The target is a DnaB-like helicase N-terminal domain-containing protein from Corynebacterium: MEDAQPYELQDEDVSPEALLIAALMRTRDMRRVENIARKLTAADFYNISCAAIFATMRDQIAQGRPCDAASIRSALRAQGEQSGIQLADVDPLITTLIGLNATDFLLESYASEVASLSYRRQFMRMADRLAQIAATASEDDLYDLLIKEGKAQRKTWDRYRELHAQPQEKGGQ

The starting design is a 74-residue minibinder: MSPDEEFSALMQEFVDLFNEFLDVIEEKDEADEDSDEFDEELHSLAKEIFSALDKILDFVFNNSDFKDELSRPR

A model of the two together, with the target as the first chain:
Amino acid sequence: MEDAQPYELQDEDVSPEALLIAALMRTRDMRRVENIARKLTAADFYNISCAAIFATMRDQIAQGRPCDAASIRSALRAQGEQSGIQLADVDPLITTLIGLNATDFLLESYASEVASLSYRRQFMRMADRLAQIAATASEDDLYDLLIKEGKAQRKTWDRYRELHAQPQEKGGQ
Amino acid sequence: MSPDEEFSALMQEFVDLFNEFLDVIEEKDEADEDSDEFDEELHSLAKEIFSALDKILDFVFNNSDFKDELSRPR
Repeated sequence: MEDAQPYELQDEDVSPEALLIAALMRTRDMRRVENIARKLTAADFYNISCAAIFATMRDQIAQGRPCDAASIRSALRAQGEQSGIQLADVDPLITTLIGLNATDFLLESYASEVASLSYRRQFMRMADRLAQIAATASEDDLYDLLIKEGKAQRKTWDRYRELHAQPQEKGGQ
Repeated sequence: MSPDEEFSALMQEFVDLFNEFLDVIEEKDEADEDSDEFDEELHSLAKEIFSALDKILDFVFNNSDFKDELSRPR
């Protein structure tokens, strides 16, 4: 058995979340970085460290500050424990991310994959809730619960449609 | 069809049915609420929604790679 390695960023395969974070740190066109930051939130990340770094990147963007590796490292260290990443873990984490074979050319592709996986997780949590409710609820109660769940989830479905299937063009005849 | 494409199609089928169900709810609220025609349509759509859900749950159960990605512990 291999010794304790920080596998949260790299399970057996390179994580699309880690690739996205690494690409964001390398991308010099800040308009592209800002576009991703508007479309995703920390809640879209499964990996806790990636989520914390992305939250810090959003804060940097809101302040007009850079998101390169050195700037993110400095911001994480300045936040201390409030970053969600222990101070001792910051440098190994940033070093791991810098070492990934991520390319800024694929930034939007990494973001699309993260968004798709996030949507799948949210969808399956809803599916599990509905399945549990269906096992115990009366037929009349099922209709009320479907309405409640659907209204609560419609934002997620609309967001997925916006992000995934249709690059919008005005007058798209 | 790849497993990713198949899962996405199953999700889309479920979402389309669920949105139709919600649209009929909105129509019922805006119209005469005493109409039994809405109730019959809602009943049929609910059955279709749960059928589509069962397909999704079966797909995930039968495809261990997807199960691992969706429920991987931290």

The site is mostly helical. It offers a hydrophobic surface that includes the target's F123, M124, L130, L146 and W157, bordered by charged residues such as R120, E139 and R154. The binder covers it mainly with its first two helices. All mutations are in the binder, while residues numbered above 100, along with Y46, belong to the target. Every structure here, and every verdict on whether binding rises, falls or holds, comes from computation rather than measurement.

Q: Do F18P, E26Q and L57E together leave the binder's affinity intact?

A: No, predicted affinity drops sharply, with no reliable bound structure. In the starting design, F18 rests against the target's L146, G150 and W157, E26 forms a salt bridge with R154, and L57 only grazes the surface near D128. Proline removes a ring and tends to break helices, making it the likeliest culprit, though the lost charge at 26 or the new one at 57 could contribute.

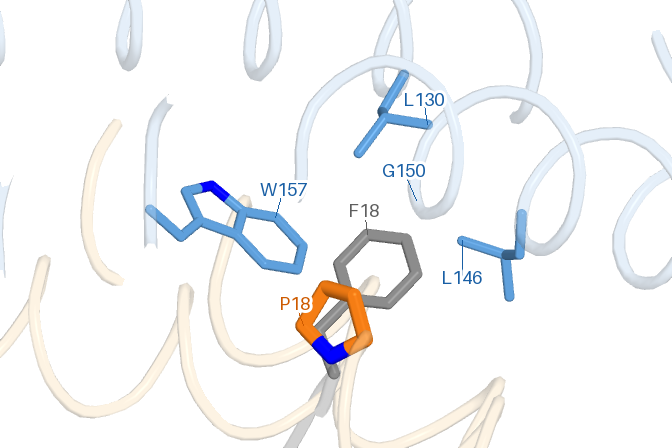
F18P laid onto the earlier pose near L130, L146, G150 and W157, with the old side chain gray, the new one orange and target residues blue. Dashes in these pictures mark polar contacts in a single prediction; only those that persist from model to model count as bonds in the text.

Q: Thinking about N19F with L57H, is the pair worth it?

A: Probably, yes. A gain in binding is predicted, and this becomes the current lead. N19 hydrogen-bonded to the target's R154 and touched W157, whereas F19 lies against Q153, R154 and W157. H57 turns a marginal position into one that touches A127 and hydrogen-bonds to D128. Nearby, the target's Y143 trades the binder's H43 and A46 for F21 and L42. Either the broader ring or the new polar bond could explain the gain.

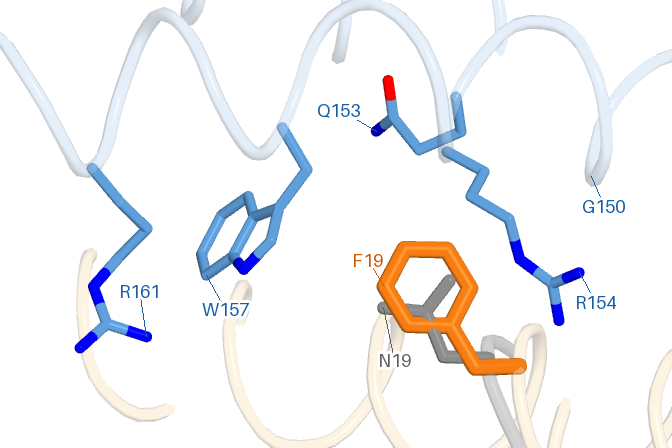
N19F beside the target's Q153, R154 and W157.

Q: Plainly, does E69V with P73D help or harm binding?

A: It harms predicted binding badly, and no convincing complex emerges. E69, in the third helix, touched the target's L117 and sat near the like-charged E113, while P73 made a backbone hydrogen bond to Y46. Removing a repulsion sounds useful, and these peripheral contacts do not explain so large a loss.

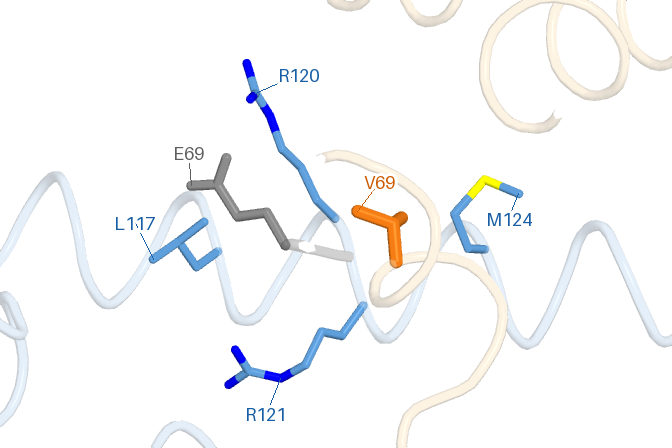
E69V laid onto the earlier pose near the target's L117, R120 and R121.

Q: Is the combination of F21I, L22Y and I49V an upgrade?

A: No, a steep predicted downgrade, with the binder's placement left uncertain. F21 covered the target's Y143 and L146, L22 nestled among I147, G150, K151 and R154, and I49 only brushed L146. Glycine lets a neighboring helix come close, so tyrosine may be too bulky opposite G150, while the smaller residues at 21 and 49 may leave gaps.

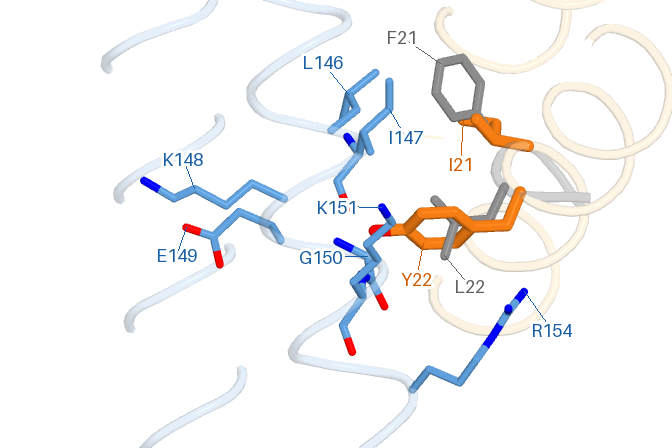
L22Y and F21I laid onto the earlier pose near the target's L146, I147, G150 and K151.

Q: Does F50I make this a weaker binder?

A: Yes, much weaker by prediction, with no dependable binding mode. F50 reaches from the second helix into a patch formed by the target's L130, A134, L142 and L146. Isoleucine is also hydrophobic, but shorter and branched near the backbone. Since it is the only mutation, the loss suggests that this patch needs phenylalanine's reach and shape.

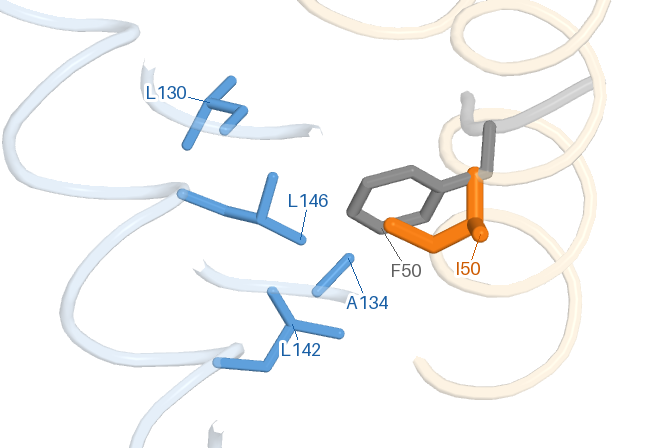
F50I among the target's L130, A134, L142 and L146.

Q: For the F7L variant, which way does binding move?

A: Far downward in the prediction, and the complex is no longer modelled with confidence. F7 lay against the target's R120 and M124. A flat ring can rest along arginine and methionine side chains in a way that leucine probably cannot reproduce.

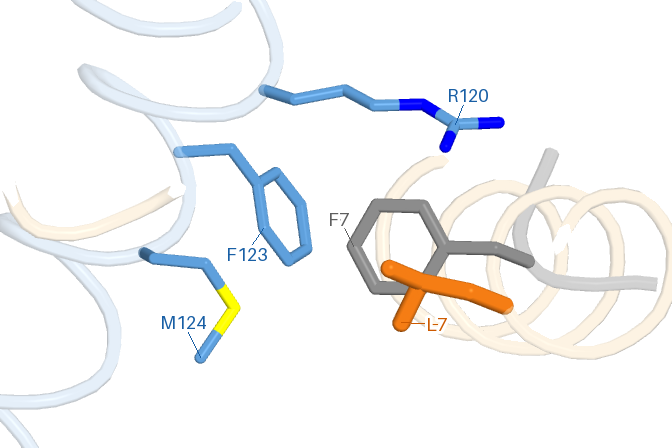
F7L beside the target's R120, F123 and M124.

Q: Do L53Y and P73S leave affinity intact?

A: No, computed affinity falls steeply, and no trustworthy arrangement is found. L53 fitted against the target's A127 and L130, and P73 bonded through its backbone to Y46. A large, polar-tipped ring may crowd the close fit over A127, although the tail mutation cannot be excluded.

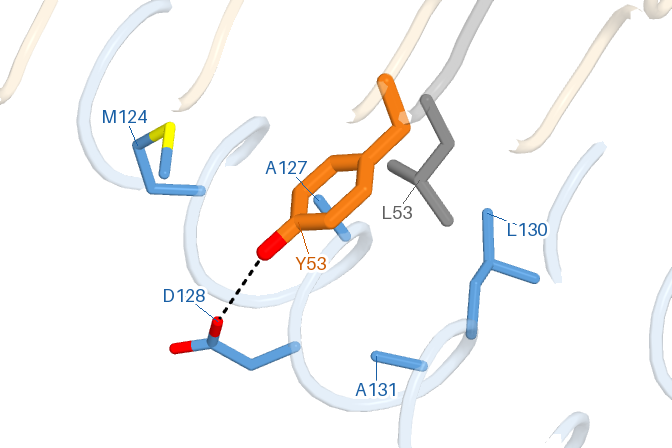
L53Y near the target's A127, L130 and A131.

Q: What about V60N, is it worth making?

A: Probably not; binding is predicted to fall a long way, leaving the pose in doubt. V60 made a hydrophobic contact with the target's M124. Asparagine is similar in size, but its amide needs hydrogen-bonding partners that methionine supplies poorly, so polarity is the likely problem.

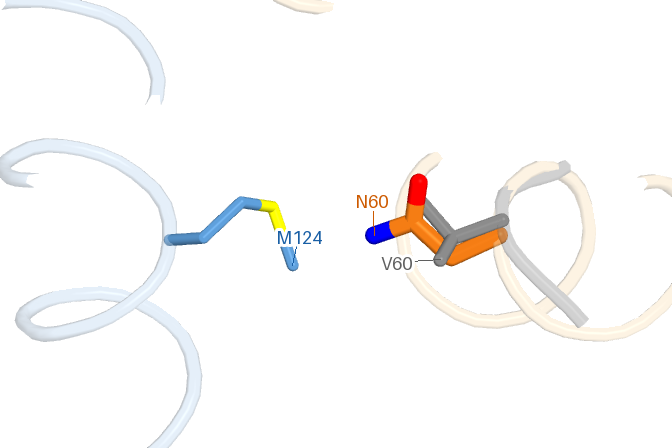
V60N laid onto the earlier pose beside the target's M124.

Q: Does A46R help or harm binding?

A: It helps, according to the prediction, and joins the current lead. The binder's A46 scarcely reached the target's Y143 and L146. Arginine lays its long stem against L146 and forms a salt bridge with E139. This lone mutation appears to work by matching both the oily patch and its acidic rim.

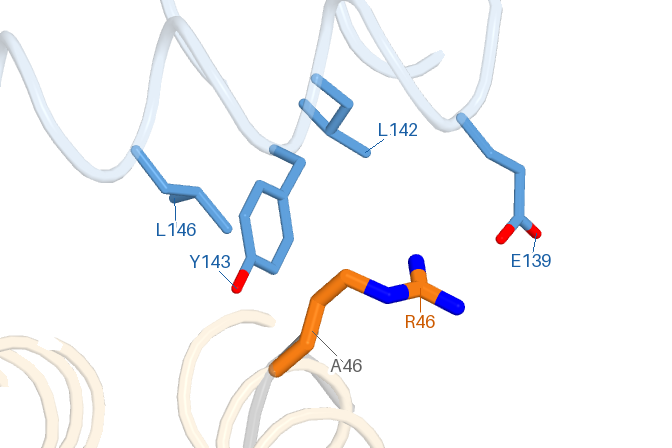
A46R with the target's E139, L142, Y143 and L146.

Q: Are L22F, D23N and L53F together an upgrade?

A: No, a large predicted downgrade, without a credible bound structure. L22 sat over the target's G150, L53 lay against A127, L130 and A131, and D23 paired with R154. Both leucines face very small residues, so rings may hold the helices apart even without a hydroxyl. D23N also removes the charge needed for the salt bridge, and the effects cannot be separated.

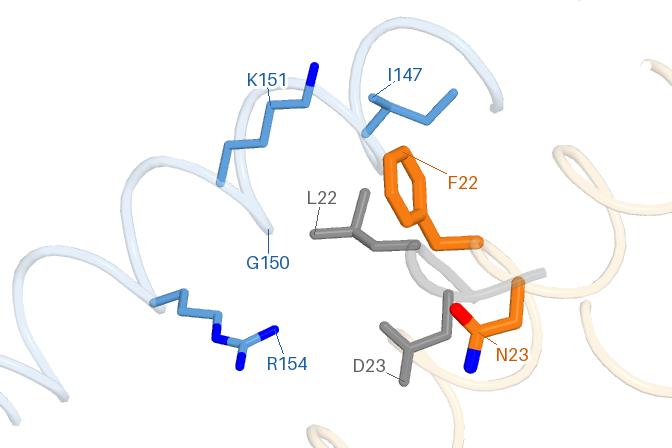
L22F and D23N near the target's I147, G150, K151 and R154.

Q: Do F19Y and F21L weaken the binder?

A: Yes, it is predicted to be far weaker, and its position becomes unreliable. F19 lay against the target's Q153, R154 and W157, with a backbone hydrogen bond to R154, while F21 covered Y143 and L146. Both variants that lose the ring at 21 fare poorly, hinting that it matters, but the added hydroxyl at 19 may share the blame.

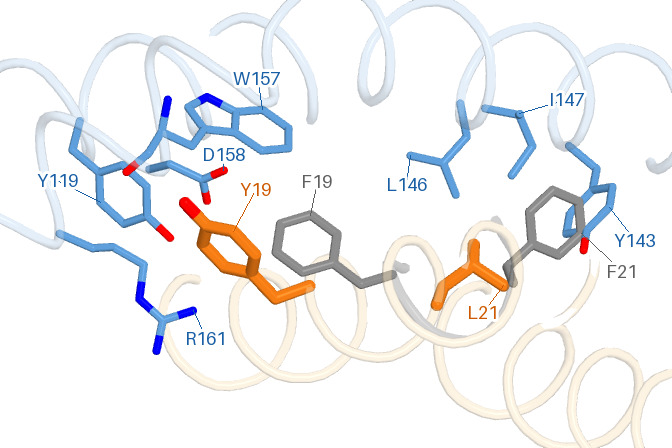
F19Y and F21L near the target's Y143, L146 and W157.

Q: In which direction does M11A shift binding?

A: Steeply downward, as computed, although the binder still docks. M11 spanned the target's Y119, R120 and F123, whereas alanine reaches only F123. The binder's S8 also loses its hydrogen bond to R120, and a new contact between F66 and R120 does not compensate. Methionine's length probably fills space that alanine leaves empty.

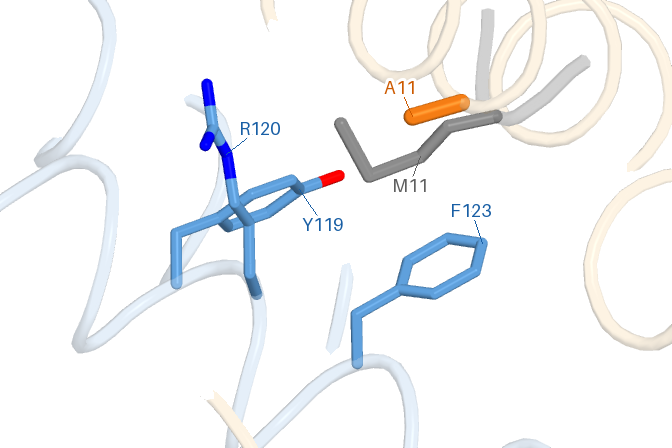
M11A beside the target's Y119, R120 and F123.

Q: Does affinity survive F7L, L22F and F50Y together?

A: No, it is expected to drop heavily, and no clear docking remains. F7L was already damaging alone beside the target's R120 and M124. L22F again puts bulk opposite G150, and F50Y brings a hydroxyl to the nonpolar patch around A134 and L142. Both look unfavorable, but this round cannot establish their separate costs.

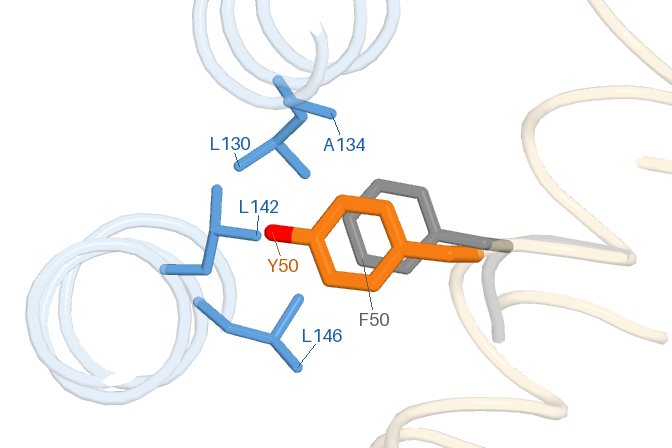
F50Y among the target's L130, A134, L142 and L146.

Q: Considering V15N, S71R and P73G, is the set worth it?

A: Probably, yes. Binding is predicted to improve, and all three enter the current lead. V15 touched the target's W157, while N15 hydrogen-bonds to Y119 and Q153. R71, like the serine before it, hardly reaches Y46, and G73 gives up proline's contact with Y46 and merely skims L117. Elsewhere, the binder's F14 and F18 gain contact with L130 and its R46 with L142, while Q12 leaves W157. The new hydrogen bonds are the most visible explanation, though N15 is never tested alone.

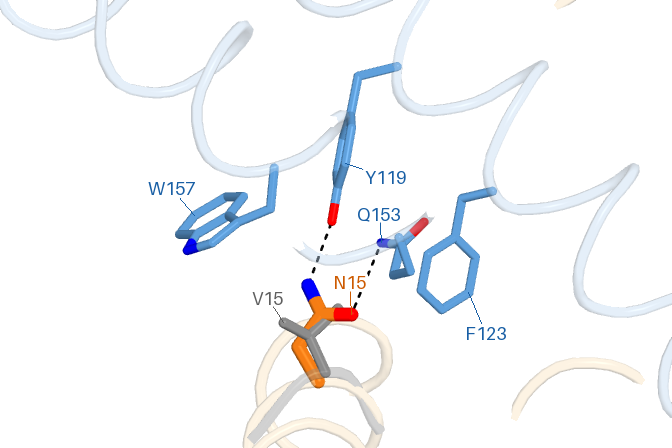
V15N with the target's Y119, F123, Q153 and W157.

Q: Put simply, do F7P, F14Y and E69D help or harm?

A: They harm predicted binding severely, yielding no believable complex. Proline removes the ring that met the target's R120 and M124 and may distort the first helix. F14 sat against F123, M126 and L130, where a hydroxyl would probably lack a partner. E69 was only just in reach of L117, making it a less obvious cause.

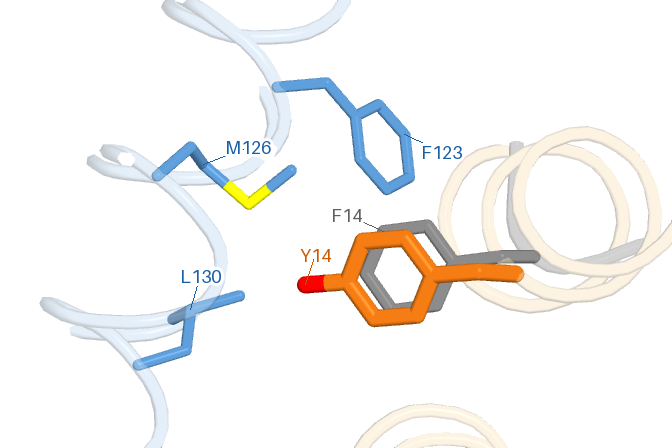
F14Y beside the target's F123, M126 and L130.

Q: Do F19L, F50H and G73T amount to an upgrade?

A: No, the prediction is a major downgrade, with the binding mode unresolved. F19L removes the ring beside the target's Q153, R154 and W157, and F50H puts a smaller, polar ring into the patch of L130, A134, L142 and L146. G73 had little contact to lose. Given the result for F50I, position 50 is a reasonable suspect.

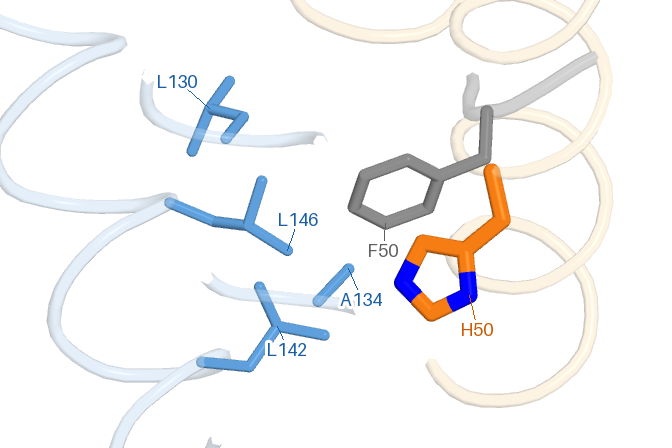
F50H among the target's L130, A134, L142 and L146.

Q: Do F14N and F18W make this a weaker binder?

A: Yes, much weaker in the model, though it still docks. N14 keeps contact with the target's F123 but loses M126 and L130. W18 retains most of phenylalanine's neighbors and hydrogen-bonds to the backbone of L146, yet loses Q153, as does the binder's N15. The new bond, and new contacts from Q12 to W157 and L53 to F123, apparently cannot offset those losses.

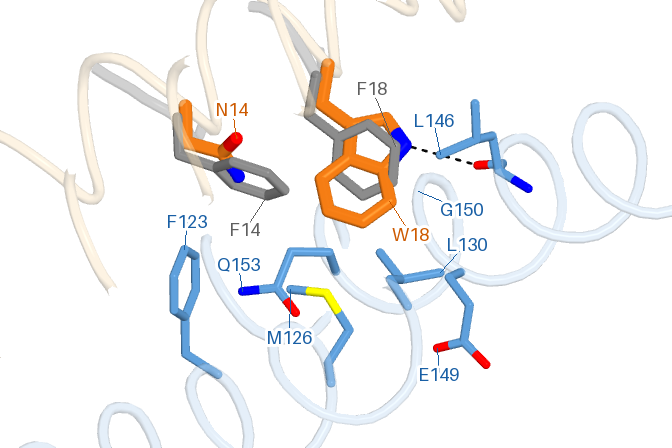
F18W and F14N near the target's F123, M126, L130, L146 and Q153.

Q: For the F7H variant, what is the direction of any change in binding?

A: No real change is predicted, so the current lead stays. H7 keeps phenylalanine's contacts with the target's R120 and M124 and adds a hydrogen bond to R120, while the binder's D4 loses its salt bridge there. Set against F7L, this suggests that a flat ring matters more here than hydrophobicity.

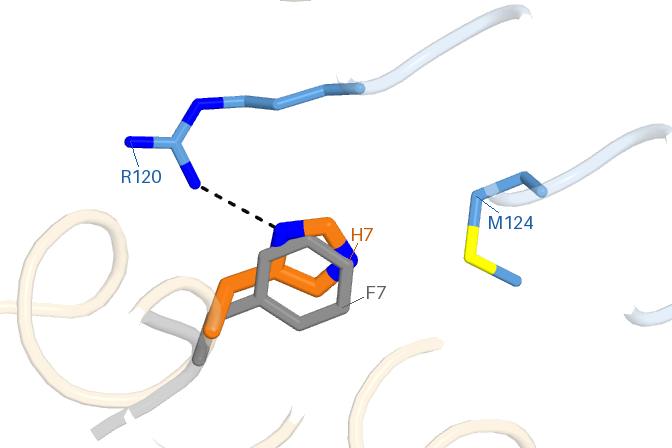
F7H beside the target's R120 and M124.

The best design overall carries V15N, N19F, A46R, L57H, S71R and P73G. It is predicted to bind far better than the start, with a confidently modelled interface: MSPDEEFSALMQEFNDLFFEFLDVIEEKDEADEDSDEFDEELHSLRKEIFSALDKIHDFVFNNSDFKDELRRGR

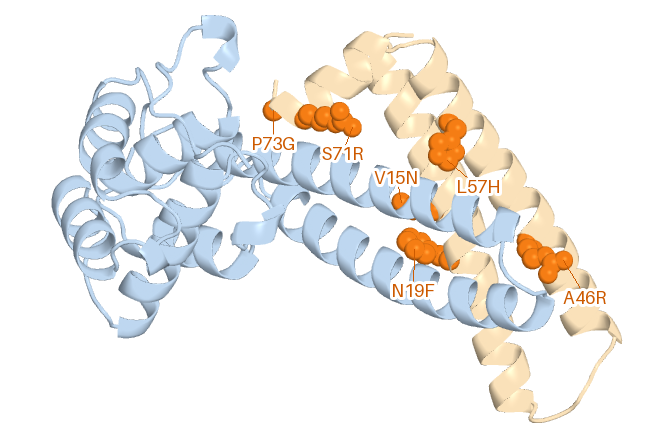
The final complex, with the target pale blue, the binder pale orange and side chains that differ from the start shown as orange spheres.

For this target, the predictions favor a well-fitted hydrophobic center. Single mutations give the clearest evidence: the binder does best with phenylalanine at 50 against the target's L130, A134, L142 and L146, a long side chain at 11 across Y119, R120 and F123, a nonpolar residue at 60 against M124, and a flat ring at 7 beside R120. Combined mutations suggest, less firmly, keeping phenylalanine at 14, 18, 19 and 21, and leucine at 22 and 53, opposite the target's small G150 and A127.

Around that center, the predictions favor polar side chains with partners in reach. Arginine at 46 pairs with the target's E139, and the best design also sets N15 against Y119 and Q153, H57 against D128, and acidic D4 and D23 against R120 and R154. What they appear to disfavor is proline within the first helix, shrinking the central side chains, adding bulk where the helices meet closely, and placing polar groups against hydrophobic surface with nothing to bond to.